The target is a ribosomal protein S18 acetylase RimI-like enzyme from Acidobacteriaceae.

Target sequence: MAFTIRPGELGDAAGIALVHVQSWKSTYRGIVPDTYLAALEIESRAEMWKGQLLSGDSLIFVAEDESGVVGFAAAGSLRESVDDYDAELYAIYLLDTRQRQGAGRMLVHALAVGLRARGFKSFLVWVLEQNPSVSFYKSLGGVQVAQKSVEIGGVYLPEIACGWSSIDQLVL

Starting minibinder: MKSYEEVKDELFKWVDKQVELVGIPLSEKQYEEIESDLAEAYKKSKNEEELEKELKKIRLKVFRWLIIN

The two are predicted to dock like this:
């Protein structure tokens, strides 16, 4: 049952993609169109993650156990400007069998330490409002600082930004 | 150094392939941003090596847009 948190490596791209796709299908059933979820492919996601890992511009950590990668998180500079924020969580997911074991907080902590070392001072995450993880971000002290609409699979869904004005709030 | 129009054609074909592979549309604004970034890459770059570094940054931005939380 032990797992470790470590920096992601190029060889992790497929494992990260597996977690990402499987977690999306389980998390967003009933929220995002079933046809979109059915079309998600692990190989295409693995190519995206490979590019992020090769660049080194994004901070990527994995949660790993004896079976391989069971969770991941990725962060870096903002993709869309939000006043007073400079870093963004791009994604965080764990396989369902590893949820509620503290790995989410450990991944966020690792990102926060790494981002702070790179000079980032604040942090935010864009998350679909209907995603249950909104309560996780709020439990870490995040507050809603923005809202937008995103199109996924032909439907428009509300997305909120949860923010931390000081990244130190996320360092345990 | 390759012409702007040749590189623009190659870049947008690559973008369209990534969108197709992951099944996530980019907005018109995102396509406009890619074209603006390419124009700036040409202004900054003195040779093929510098241009390729700038193109890599553009491709990484597109990849980041295709990550959904």
């Amino acid at each position: 049952m032990a797992f470790t948190i470590r920096p992601g490596e190029l060889g992790d791209a497929a494992g990260i993609a597996l977690v990402h796709v499987q977690s999306w299908k389980s998390t967003y059933r009933g929220i995002v169109p079933d046809t979109y979820l059915a079309a998600l492919e692990i190989e295409s996601r693995a190519e995206m993650w490979k590019g992020q890992l090769l660049s080194g511009d994004s901070l990527i950590f994995v949660a790993e156990d004896e079976s391989g990668v069971v969770g991941f998180a990725a962060a870096g500079s903002l993709r869309e400007s939000v006043d007073d924020y400079d870093a963004e969580l791009y994604a965080i997911y764990l396989l369902d069998t590893r949820q509620r074991q503290g790995a989410g907080r450990m991944l966020v902590h690792a990102l926060a330490v790494g981002l702070r070392a790179r000079g980032f001072k604040s942090f935010l995450v864009w998350v679909l409002e209907q995603n249950p993880s909104v309560s996780f971000y709020k439990s870490l002290g995040g507050v809603q600082v923005a809202q937008k609409s995103v199109e996924i699979g032909g439907v428009y869904l509300p997305e909120i930004a949860c923010g931390w004005s000081s990244i130190d709030q996320l360092v345990l | 150094m390759k012409s702007y129009e040749e590189v623009k054609d190659e870049l947008f074909k690559w973008v369209d392939k990534q969108v197709e592979l992951v099944g996530i549309p980019l907005s018109e604004k995102q396509y406009e941003e890619i074209e603006s970034d390419l124009a700036e890459a040409y202004k900054k770059s003195k040779n093929e090596e510098e241009l390729e570094k700038e193109l890599k940054k553009i491709r990484l931005k597109v990849f980041r847009w295709l990550i959904i939380n």

All structures here are computed, and every effect on binding is an estimate that no experiment has tested.

If the starting design, our baseline, acquires V22->Y in its first helix, which way does binding move? Most likely nowhere, so the baseline stays. V22 touches only target M48. Tyrosine also reaches target S44 and R45, hydrogen bonds to the S44 backbone, and uses its own backbone to bond to Y36. However, binder I68 and N69 lose backbone hydrogen bonds to target H20 and Y93, which may cancel the gain.

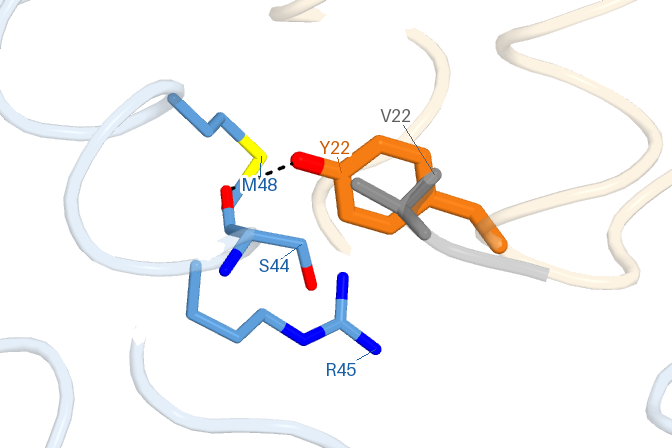
V22->Y beside target S44, R45 and M48, with the old side chain gray, the new one orange and target residues blue. Dashes in these pictures mark polar contacts in a single prediction; the text follows the consensus of the predictions, so the two can differ.

Is N69->E, at the binder's C-terminus, worth making? Probably not, as binding is predicted to fall. N69 lies against target Y90 and A91, bonds through its backbone to Y28 and Y93, and offers a side-chain hydrogen bond to the W126 backbone. With glutamate, no reliable bound structure emerges. A charged side chain that cannot donate hydrogen bonds may be a poor substitute for the amide.

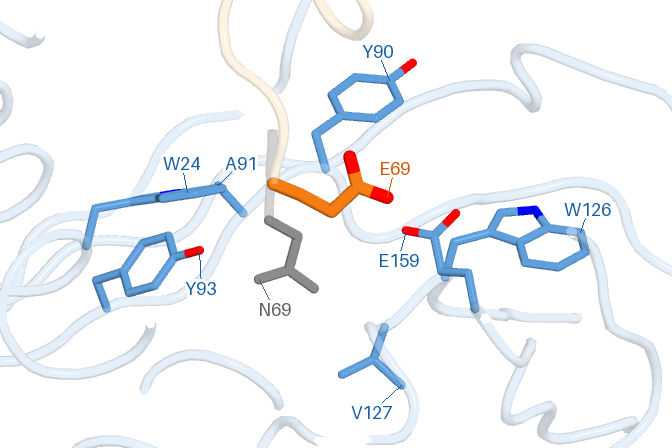
N69->E among target W24, Y90, A91, Y93 and W126.

What happens to binding in the K44->N variant? It likely stays put, and the baseline is unchanged. Neither side chain at this position in the binder's second helix makes lasting contact with the target, so there is little to gain or lose.

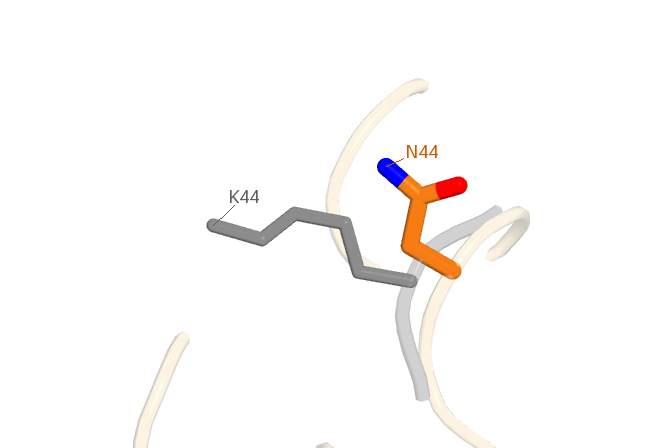
K44->N, with the old binder laid onto the new pose and no target residue near enough to draw.

Suppose the third helix takes L66->E: where does binding go? Downward, most likely. L66 only grazes target R45 and M48, yet the glutamate variant has no dependable placement on the target. Such faint contacts do not explain the loss.

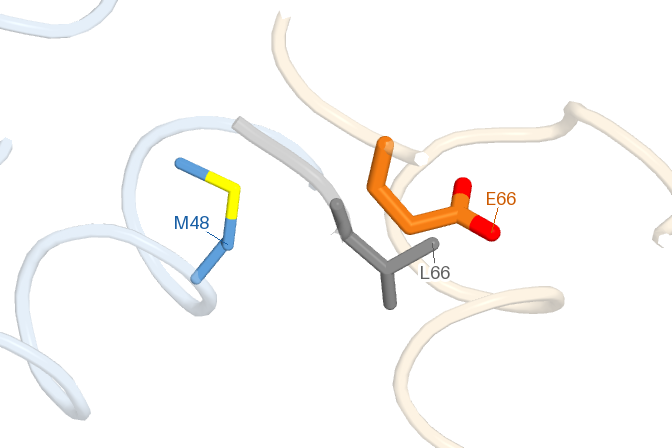
L66->E near target M48.

Would R64->N, in the same helix, pay off? Probably not; weaker binding is expected. R64 rests against target R79 and Y90, and its backbone bonds to R79. The asparagine variant cannot be positioned with confidence, perhaps because the short side chain cannot cover the surface that arginine does.

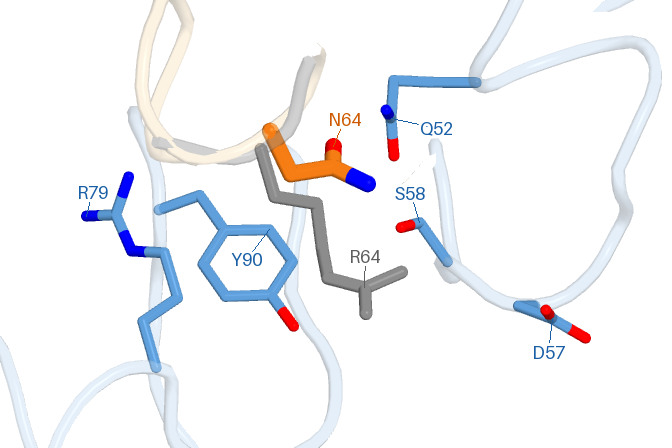
R64->N laid onto the earlier design's pose, near target Q52, D57, R79 and Y90.

How does binding respond to V22->F? It likely goes up, and this variant becomes the baseline. The ring extends valine's contact with target M48 to S44 and R45, and the backbone bonds to Y36. Binder I67 gains contact with target M48 but leaves Q52, and N69 leaves target Y90. Tyrosine covered the same patch without a predicted gain, so its hydroxyl may carry a cost, possibly the disturbance seen at the binder's tail.

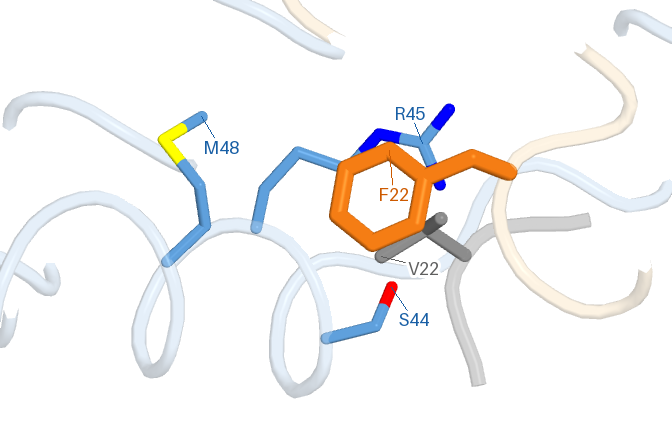
V22->F against target S44, R45 and M48.

If the baseline, now carrying F22, acquires R64->N, which direction does binding take? Sharply downward, most likely. Here R64 lies along target Q52 and Y90, with its backbone still bonded to R79. Asparagine again leaves the complex without a trustworthy structure. Seeing this in both backgrounds strengthens the inference that arginine's reach matters.

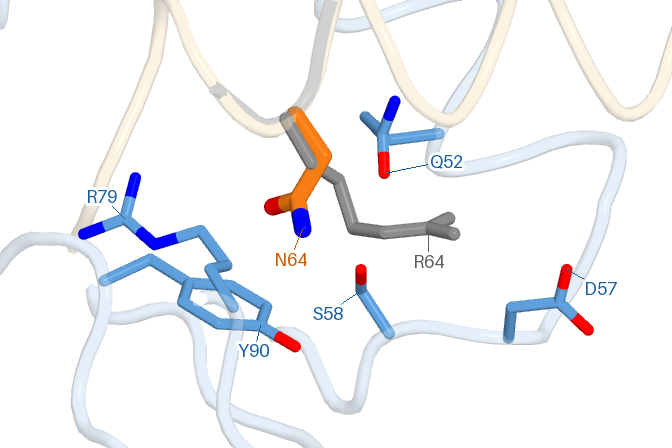
R64->N laid onto the earlier design's pose, beside target Q52, D57, S58, R79 and Y90.

Is there anything to gain from P25->D, in the loop after the first helix? Not for binding, where no change is expected, so proline stays. P25 touches target E151, and aspartate puts a negative charge beside that glutamate. Repulsion would seem likely, and the contacts do not explain why it is tolerated.

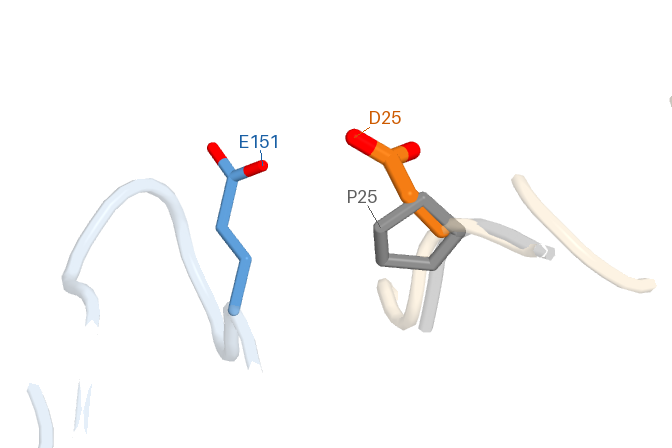
P25->D next to target E151.

What does N69->D do to binding? It likely goes down. In this baseline, the N69 side chain touches target A91 and hydrogen bonds to Y137 and the I92 backbone. With aspartate, the bound arrangement becomes uncertain. Since aspartate is about the size of asparagine, length cannot be the whole problem with glutamate. Both acids add charge and remove a hydrogen bond donor, and either change could be responsible.

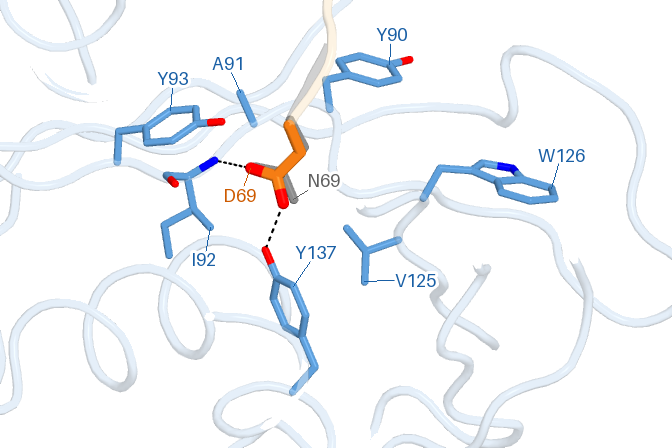
N69->D among target A91, I92, Y93, W126 and Y137.

Imagine the binder's tail with I68->W: which way does binding shift? Most likely a long way down. I68 sits against target W24 and I152, with its backbone bonded to W24. Tryptophan yields no convincing complex, which suggests that its large ring does not fit this space.

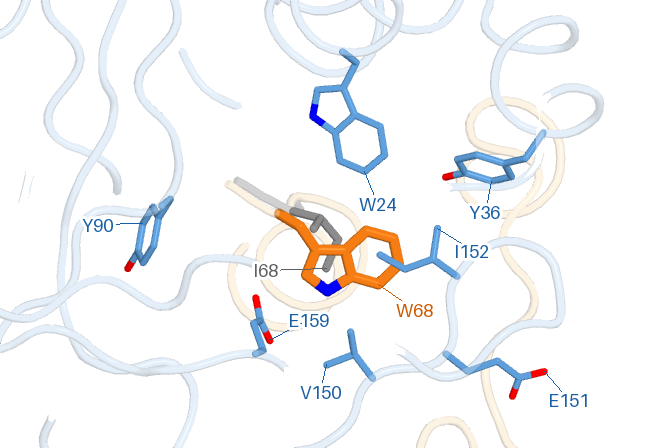
I68->W near target W24, Y36, Y90 and I152.

Is I68->V worthwhile? Not for binding, which is predicted to hold level, so isoleucine stays. Valine keeps both the side-chain contact and the backbone bond with target W24, but no longer reaches I152. That suggests W24 is the more important partner.

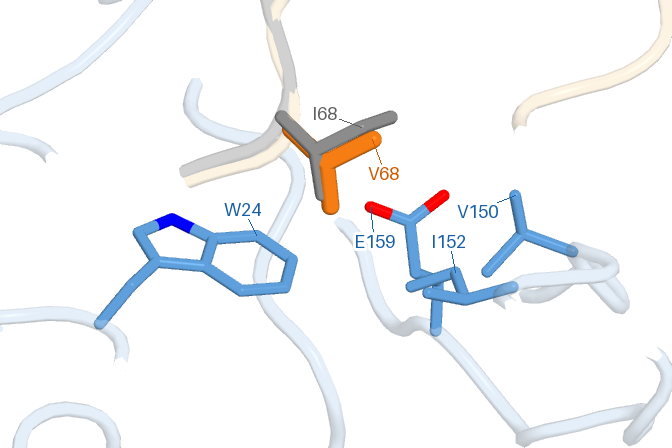
I68->V beside target W24 and I152.

What becomes of binding with I68->M? It likely drops. Methionine is hydrophobic too, but the fit against target W24 and I152 gives way to an unreliable model. Isoleucine and valine both branch close to the backbone, so this site appears to prefer that compact shape over a long, flexible chain or a bulky ring.

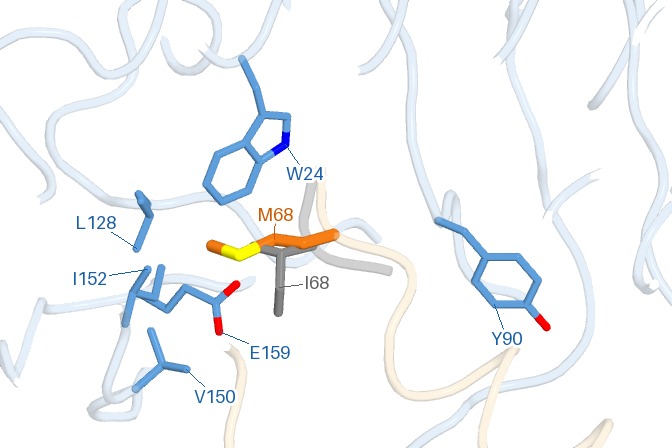
I68->M near target W24, Y90 and I152.

If the third helix acquires F63->W, where does binding head? Strongly upward, most likely, and this variant is the new baseline. F63 touches target M48, while tryptophan covers both M48 and E47. Binder L60 also gains contact with target Q52. The broader ring plausibly buries more of the target helix and seats the binder more closely against it.

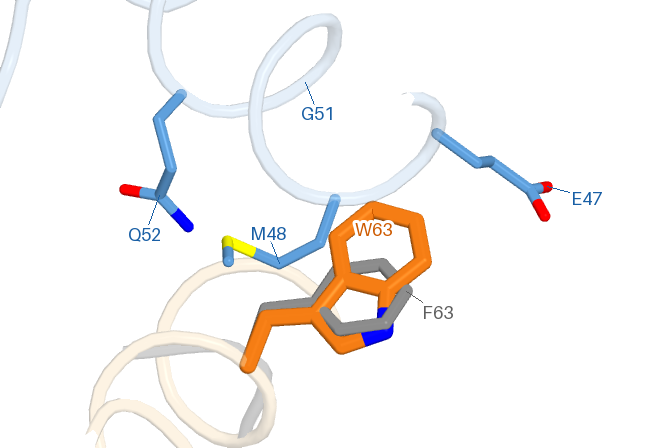
F63->W alongside target E47, M48, G51 and Q52.

Does F22->I merit a place? Probably not, since a large fall in binding is predicted. Isoleucine keeps contact with target R45 and the backbone bond to Y36, and adds a backbone bond to R45, but loses S44 and M48. New contacts elsewhere, such as binder I24 with target Y36, apparently do not compensate. Like the original valine, isoleucine seems unable to span the patch that a ring covers.

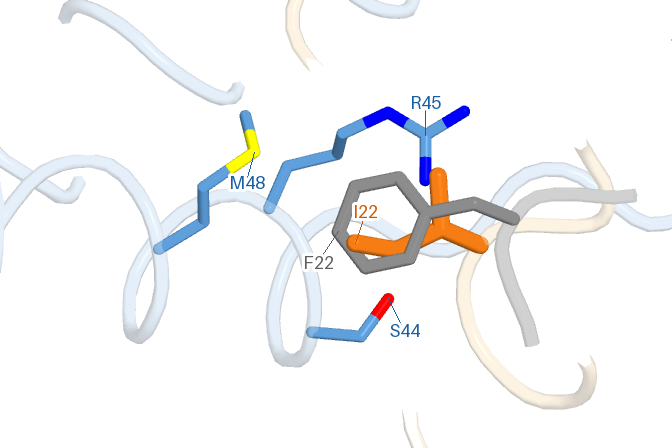
F22->I beside target S44, R45 and M48.

What happens to binding with L60->Y, in the third helix? It likely rises, and tyrosine joins the baseline. Leucine touches target G51 and Q52, whereas tyrosine lies across G51, L54 and S55 and retains the backbone bond to Q52. Glycine has no side chain, which may leave room for a flat ring. Elsewhere, binder R64 forms a salt bridge with target D57, binder W63 reaches G51, and binder G23 bonds backbone to backbone with target G153. The benefit may be spread across these changes.

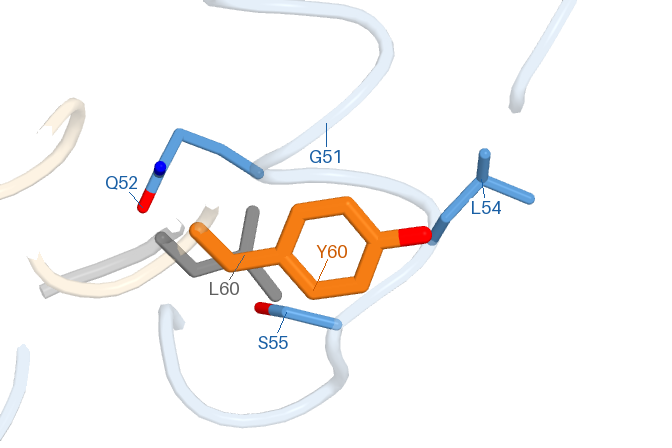
L60->Y over target G51, Q52, L54 and S55.

Should the baseline then take Y60->H, which way does binding move? Downward, most likely, so tyrosine remains. Histidine keeps target G51, S55 and the backbone bond to Q52, but loses L54. Leucine also misses L54, which suggests that reaching this hydrophobic residue is part of tyrosine's advantage.

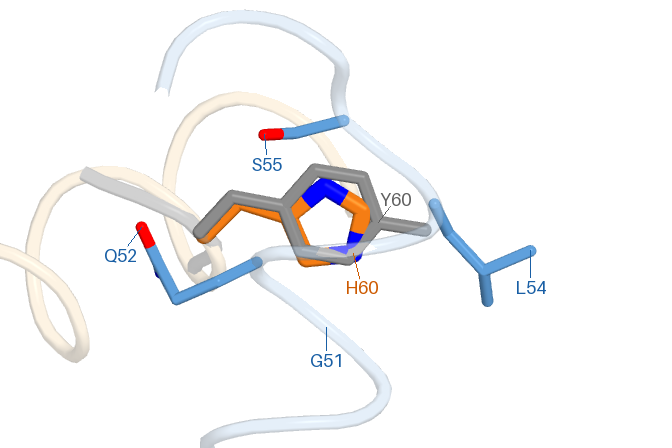
Y60->H by target G51, Q52, L54 and S55.

The best design overall carries V22->F, L60->Y and F63->W. It is predicted to bind far better than the start, with a confidently modeled interface.

Final sequence: MKSYEEVKDELFKWVDKQVELFGIPLSEKQYEEIESDLAEAYKKSKNEEELEKELKKIRYKVWRWLIIN

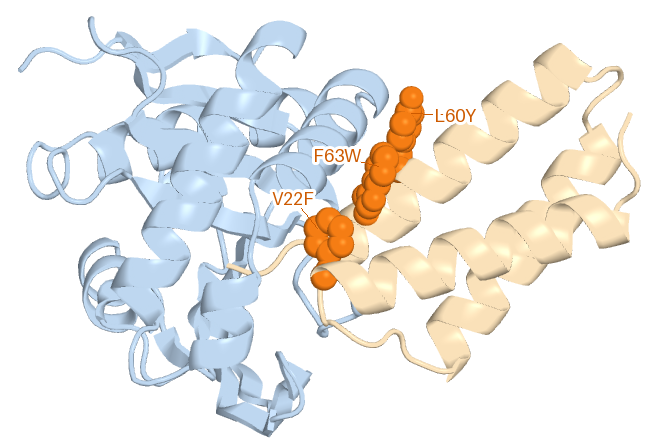
The final complex, with the target pale blue, the binder pale orange and the side chains that differ from the start as orange spheres.

For this target, the predictions favor aromatic side chains along the helix that includes S44 through S55. Binder position 22 does best with phenylalanine by target R45 and M48, position 63 with tryptophan over E47, M48 and G51, and position 60 with tyrosine reaching L54. Smaller side chains fare worse at each, and a hydroxyl on the ring at 22 erases the predicted benefit.

The predictions also favor preserving the binder's C-terminal end. Position 64 suits a long arginine that can lie against target Q52, R79 and Y90 and pair with D57. Binder W65 and I67, never varied, add contacts with target R79 and the surface around W49. Position 68 suits isoleucine or valine against target W24, and position 69 a neutral asparagine that hydrogen bonds to the target's backbone and Y137. The replacements to avoid are asparagine at 64, glutamate at 66, methionine or tryptophan at 68, and either acid at 69.